# Tuning a minibinder against a Capnocytophaga DUF2750 protein

The starting design is a helical minibinder of 83 residues, directed at a DUF2750 domain-containing protein from Capnocytophaga.

Target sequence: MQQELLDSYYHFIREVVTTQTVYCLRDVQSEYVAACTSNDFVSQDQEEEVGVFVFWSEKEAAEACQKEEWEEYKVDEIPLSEFMEEWCLDMYQDDIVAGINFSSDLYGYEESALELLKTLIDEVEVQRVSLSFNSFTSLDDLKEYVKENEIE

Starting design: PRRQRRFLFNGFLERLRQQLPGLTRLDEFMLEFRERLGYARMFRLLRRWQRAVEEASEEDLQEAFEEFVAEVEEAIEEAEEEQ

Predicted structure:
Amino acid sequence: MQQELLDSYYHFIREVVTTQTVYCLRDVQSEYVAACTSNDFVSQDQEEEVGVFVFWSEKEAAEACQKEEWEEYKVDEIPLSEFMEEWCLDMYQDDIVAGINFSSDLYGYEESALELLKTLIDEVEVQRVSLSFNSFTSLDDLKEYVKENEIE
Amino acid sequence: PRRQRRFLFNGFLERLRQQLPGLTRLDEFMLEFRERLGYARMFRLLRRWQRAVEEASEEDLQEAFEEFVAEVEEAIEEAEEEQ
Repeated sequence: MQQELLDSYYHFIREVVTTQTVYCLRDVQSEYVAACTSNDFVSQDQEEEVGVFVFWSEKEAAEACQKEEWEEYKVDEIPLSEFMEEWCLDMYQDDIVAGINFSSDLYGYEESALELLKTLIDEVEVQRVSLSFNSFTSLDDLKEYVKENEIE
Repeated sequence: PRRQRRFLFNGFLERLRQQLPGLTRLDEFMLEFRERLGYARMFRLLRRWQRAVEEASEEDLQEAFEEFVAEVEEAIEEAEEEQ
């Protein structure tokens, strides 16, 4: 694993917990997030390419990717609590991986959405950040849910 | 690295509107489907449909769309049963 990608991944983890904000690119018409195929993951049945949703820790990093196929996309924000309890869990259930802090050449770290969520939970505890969730009563409640759904 | 990633959904919906001018409900479906299924589930269904459309002849595009709508409706029904 390249150290530059890993450094960028952990920068994402620390930064989004500090700011409580995740950036994405959205198509202005459909509101779907920027998506592409995975370089690192394969589907179990091989009927589908594994999809990647891409997220950034800084607005400017997302803006650097507003070119070519994503030129007409707009930068949008996702609150960290929503990213954790809705995006990560939904992505895991539907076998979509997270692309983290992709460069404008779409070079970047890919990670399982559940492993990303676990890493975010750990960082929230390290930074002692307070989060409110809609579907969970607390961070501990979310953490327990993740343990019950961790397969393999 | 120069990776051959496929971009998903870029220009696809616009091309489809141009090829099937009677497909005026697509925007309504996209909003409703997202609200009921969420982004990840809807993305997977759209990706499957995009692949089917790319492989279909122009004569088969309306049938592919009708199959897609049926599949999404089934997914909504399943999701609502799970609550």

The binder's N-terminal loop runs along the target strand A35–T37, pairing backbone to backbone. Its third helix sets Y39 against target Y32 and W87, and F43 against a hydrophobic patch of A35, G51, F53 and I96. Binder arginines meet the acidic residues around this site.

All structures and binding effects here are computed, and however reasonable they look, none has been measured. Each trial is compared with the current lead, initially the starting design.

## Trial 1

With P1->A, A40->R and R47->H, predicted affinity falls, and no reliable pose emerges. Arginine may be too large for A40's place against target D90 and D94, while histidine is unlikely to preserve R47's salt bridge to target E48. P1 only grazed the target.

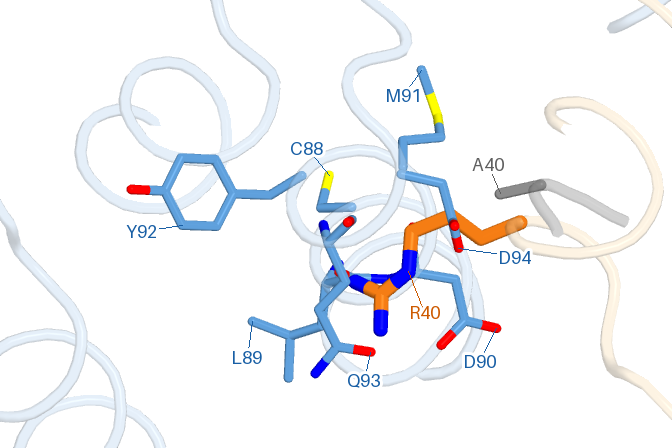
A40->R overlaid on the earlier pose near target D90, M91 and D94, with the old side chain gray, the new one orange and target residues blue. Dashes in these pictures mark polar contacts in a single prediction; the text goes by what most predictions agree on, which may be fewer bonds.

## Trial 2

D27->F and A40->L give a poorer predicted binder whose placement is uncertain. Binder D27 hardly reached target Q29, so suspicion falls on leucine, a larger, greasy group beside target D90 and D94.

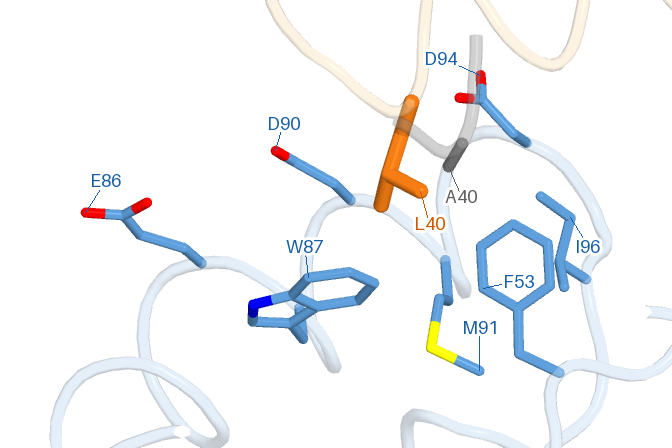
A40->L near target D90, M91 and D94.

## Trial 3

The predicted effect of P1->L with F7->Q is negative, and the complex cannot be modelled with confidence. In the loop, F7 lay against target E69, W70 and L106; polar glutamine probably replaces that ring poorly.

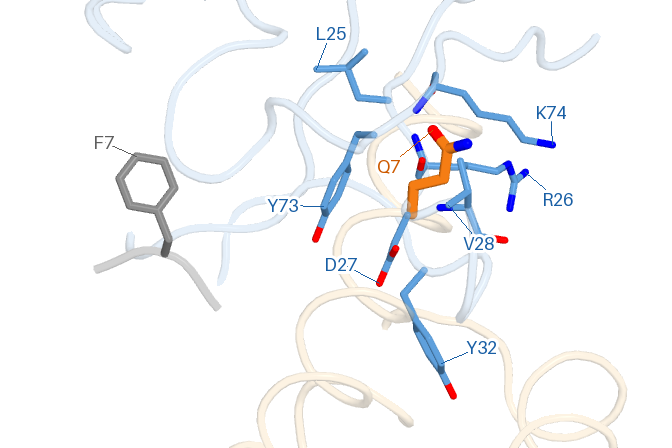
F7->Q overlaid on the earlier pose near target D27, Y32 and Y73.

## Trial 4

Q4->R and R6->P raise predicted affinity, and this variant becomes the current lead. The loop appears to slide by one residue. Where Q4 had no steady partner, R4 takes over much of R5's role, contacting target C36, N39 and F102 and forming a salt bridge with E110. Binder R5 inherits R6's backbone pairing with target T37, and P6 settles against target E69, W70 and L106.

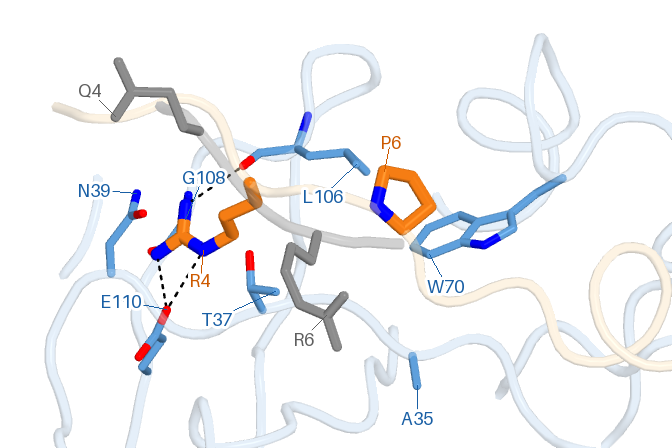
Q4->R and R6->P near target T37, W70, L106 and E110, with the old binder overlaid on the new pose.

## Trial 5

Predicted affinity falls sharply with R4->G, R41->I and F43->L, leaving no trustworthy pose. Glycine removes the loop arginine that reached target E110, isoleucine cannot keep R41's salt bridge to target D94, and leucine offers the hydrophobic patch less surface. Any of these could contribute.

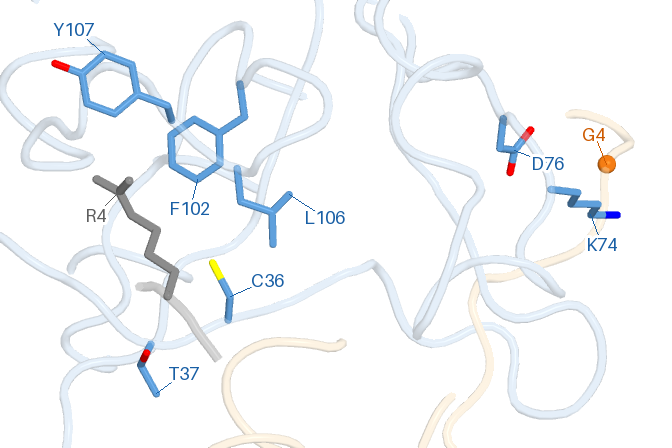
R4->G overlaid on the earlier pose near target C36, F102 and L106.

## Trial 6

F9->M, Y39->K and R44->I make a much poorer predicted binder, with no settled placement. The swaps remove two rings that touched target Y32, along with R44's salt bridges to target E48 and D95. Lysine might also be repelled by target R26, which Y39 hydrogen-bonded.

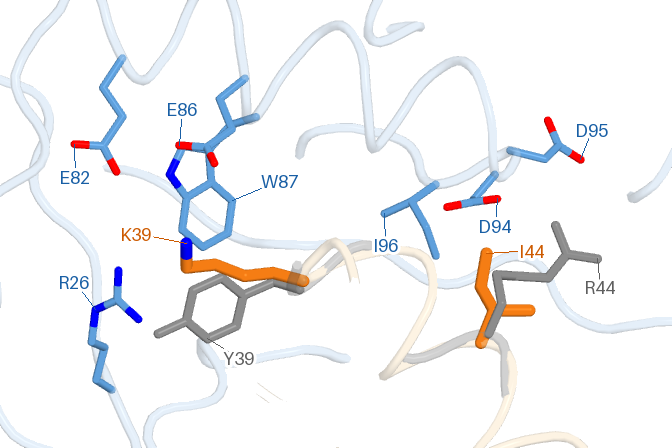
Y39->K and R44->I near target R26, W87, D94 and D95.

## Trial 7

For R5->E with R41->K, the predicted effect is negative. K41 preserves the salt bridge to target D94. E5 still pairs with the backbone of target T37 but loses the salt bridge to E49, making the charge reversal the likelier cause.

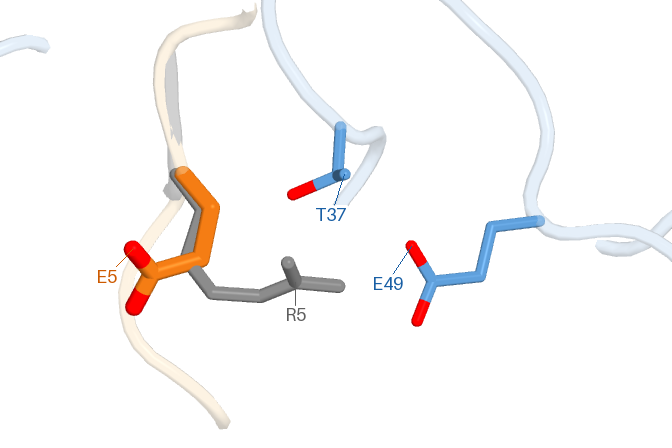
R5->E beside target T37 and E49.

## Trial 8

F43->Y, L46->M and R51->K leave predicted affinity essentially unchanged, so the current lead stays. On the third helix, Y43 covers the same hydrophobic patch and M46 still touches target Y32. K51 gives up R51's contacts with target E47 and E48, which suggests those are dispensable.

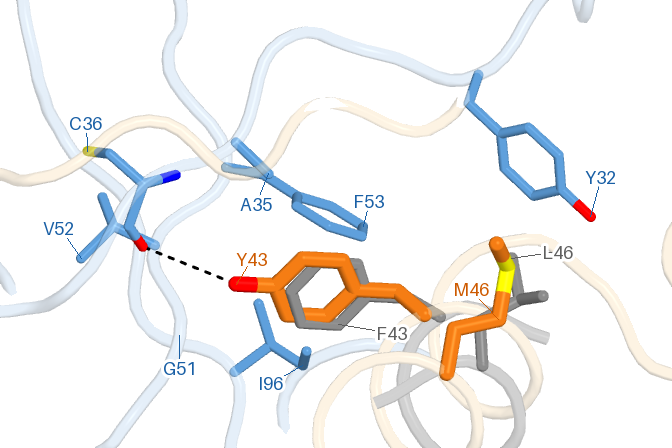
F43->Y and L46->M near target Y32, A35, F53 and I96.

## Trial 9

With A40->T, R41->K and R47->F, predicted affinity rises substantially, and all three swaps are carried forward. Threonine keeps alanine's neighbors, adds target M91 and I96, and hydrogen-bonds to D94: its methyl and hydroxyl suit this mixed surface. F47 trades a salt bridge with target E49 for contact across T37, E49, V50 and G51. K41 loses its predecessor's salt bridge but holds target D94 through a backbone hydrogen bond. Closer packing plausibly explains the gain, though no swap is tested alone.

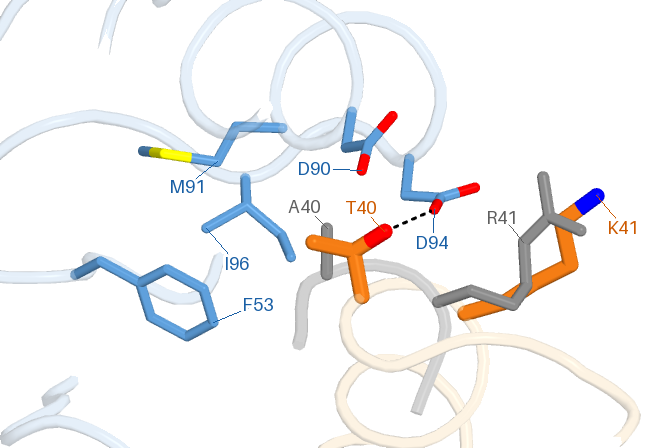
A40->T and R41->K near target D90, M91, D94 and I96.

## Trial 10

The predicted effect of R4->N, F9->E and F47->R is strongly negative, and the pose becomes uncertain. Asparagine lacks the reach and charge R4 offered target E110. The other swaps put charges where rings lay against target S30 and Y32 (position 9) and V50 and G51 (position 47).

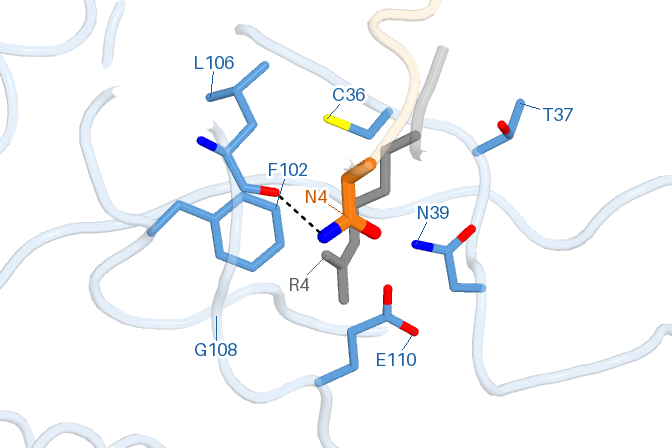
R4->N near target C36, N39, F102 and E110.

## Trial 11

T40->W with R48->S produces a far poorer predicted binder. Tryptophan reaches target F53 and W87 and hydrogen-bonds to D90, but loses I96 and the hydrogen bond to D94. Binder K41 also loses its bond to target D94. Since binder R48 only brushed target E48, the bulky ring probably disturbs the helix's seating.

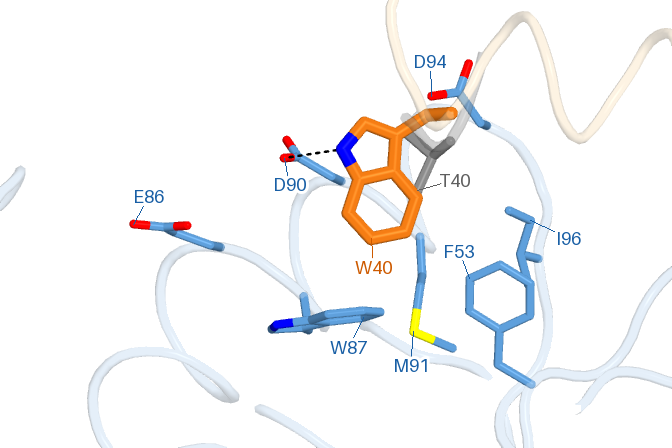
T40->W among target F53, W87, D90 and D94.

## Trial 12

R3->E, F9->P and A79->V have a positive predicted effect, giving a new current lead. Position 3 still only grazes target N39, and position 79, on the fourth helix, makes no steady contact. P9, early in the first helix, keeps target S30 but releases Y32, which binder F7 now touches. Proline may help preshape this segment, but the contacts do not clearly explain the gain.

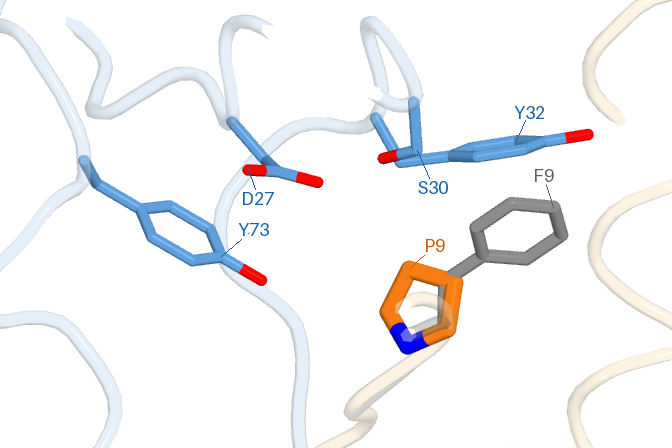
F9->P near target S30 and Y32.

## Trial 13

Predicted affinity drops steeply with R5->V and T40->Q, and no dependable pose is found. Valine cannot form R5's salt bridge to target E49. Glutamine is polar like threonine, but perhaps too long for the space beside target M91 and D94.

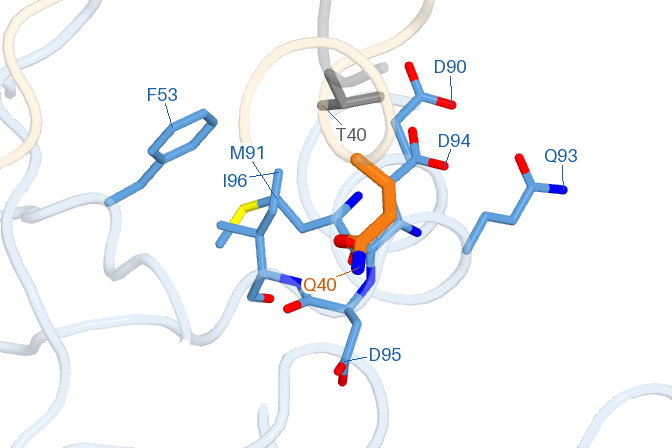
T40->Q overlaid on the earlier pose near target D90, M91 and D94.

## Trial 14

Combining F7->V and Y39->R has a large negative predicted effect. V7 retains backbone pairing with target A35 but loses Y32. R39 keeps only target W87, giving up Y32, F53 and hydrogen bonds to the backbone of E31 and V33. Stripping both rings from target Y32 is a likely cost.

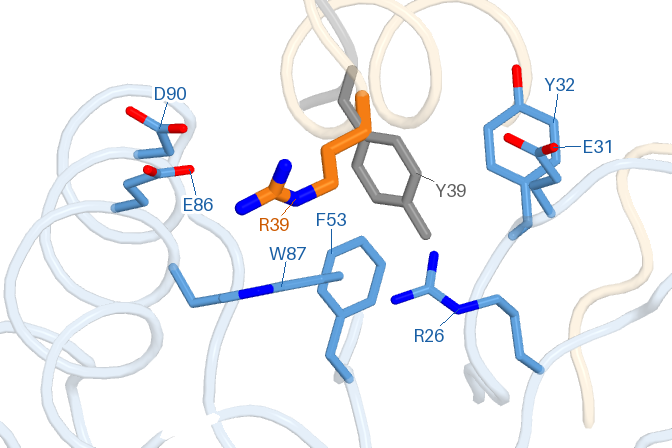
Y39->R near target E31, Y32, F53 and W87.

## Trial 15

The predicted effect of N10->S, F47->E and W49->Y is about neutral, and the current lead is kept. E47 gives up most of the ring's contacts. Meanwhile, S10 leaves target D27 and Q29 to hydrogen-bond with the backbone of E69, E71 and E72, possibly offsetting that loss. Binder position 49 has no steady partner either way.

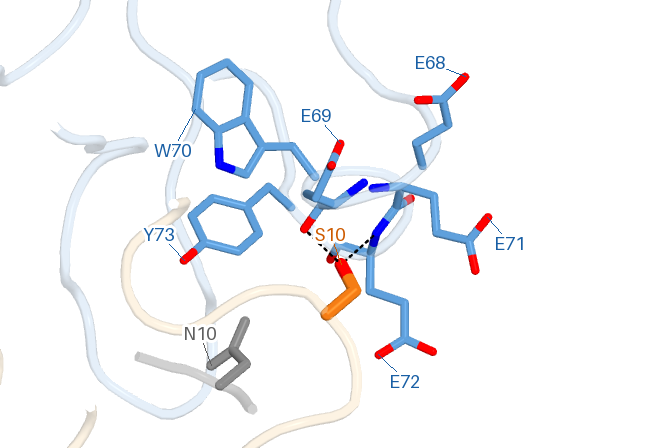
N10->S near target E69, E71 and E72, with the old binder overlaid on the new pose.

## Trial 16

Y39->N, T40->K and F43->W yield a much poorer predicted binder that cannot be placed reliably. Asparagine removes the ring against target Y32, F53 and W87, while lysine and tryptophan may crowd the neighboring sites around target I96.

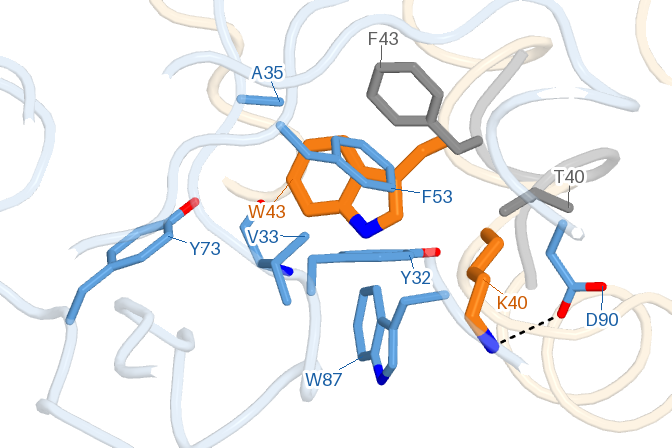
T40->K and F43->W near target Y32, F53, W87 and D90.

## Trial 17

With F7->V, N10->P and F47->R, predicted affinity falls a long way. V7 again loses target Y32, and P10 touches target Y73 instead of hydrogen-bonding to D27. R47 forms a salt bridge with target E49, which apparently cannot make up for the lost packing and hydrogen bonds.

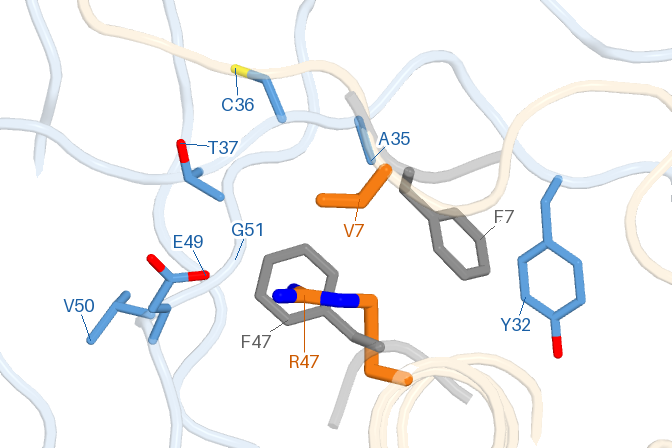
F47->R and F7->V near target Y32, A35, E49 and V50.

## What the predictions favor

The best design comes from trial 12 and is a far better predicted binder than the start, with a confidently modelled interface. It carries R3->E, Q4->R, R6->P, F9->P, A40->T, R41->K, R47->F and A79->V.

Final design: PRERRPFLPNGFLERLRQQLPGLTRLDEFMLEFRERLGYTKMFRLLFRWQRAVEEASEEDLQEAFEEFVAEVEEAIEEVEEEQ

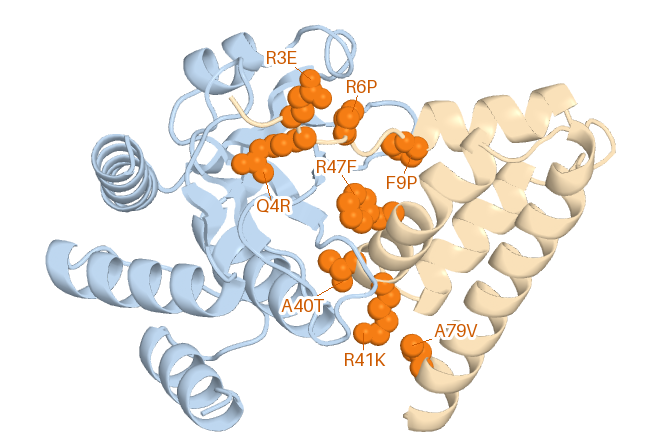
The final complex, with the target pale blue, the binder pale orange and side chains that differ from the start as orange spheres.

Because swaps come in groups, preferences at single positions remain inferences. In the binder's loop, the predictions favor backbone pairing with target A35 and T37, arginines at 4 and 5 facing target E110 and E49, and a ring at 7 against target Y32. Prolines at 6 and 9 fit this arrangement.

On the third helix, they favor tyrosine at 39, phenylalanine or tyrosine at 43, and a small residue at 40, preferably threonine, beside target D94. Positive side chains at 41 and 44 complement target D94 and E48. Phenylalanine suits 47, although glutamate is tolerated there alongside other changes.

The swaps to avoid are those that put long or bulky side chains at 40, remove the rings at 7, 39 or 43, or take the positive charge from 4 or 5.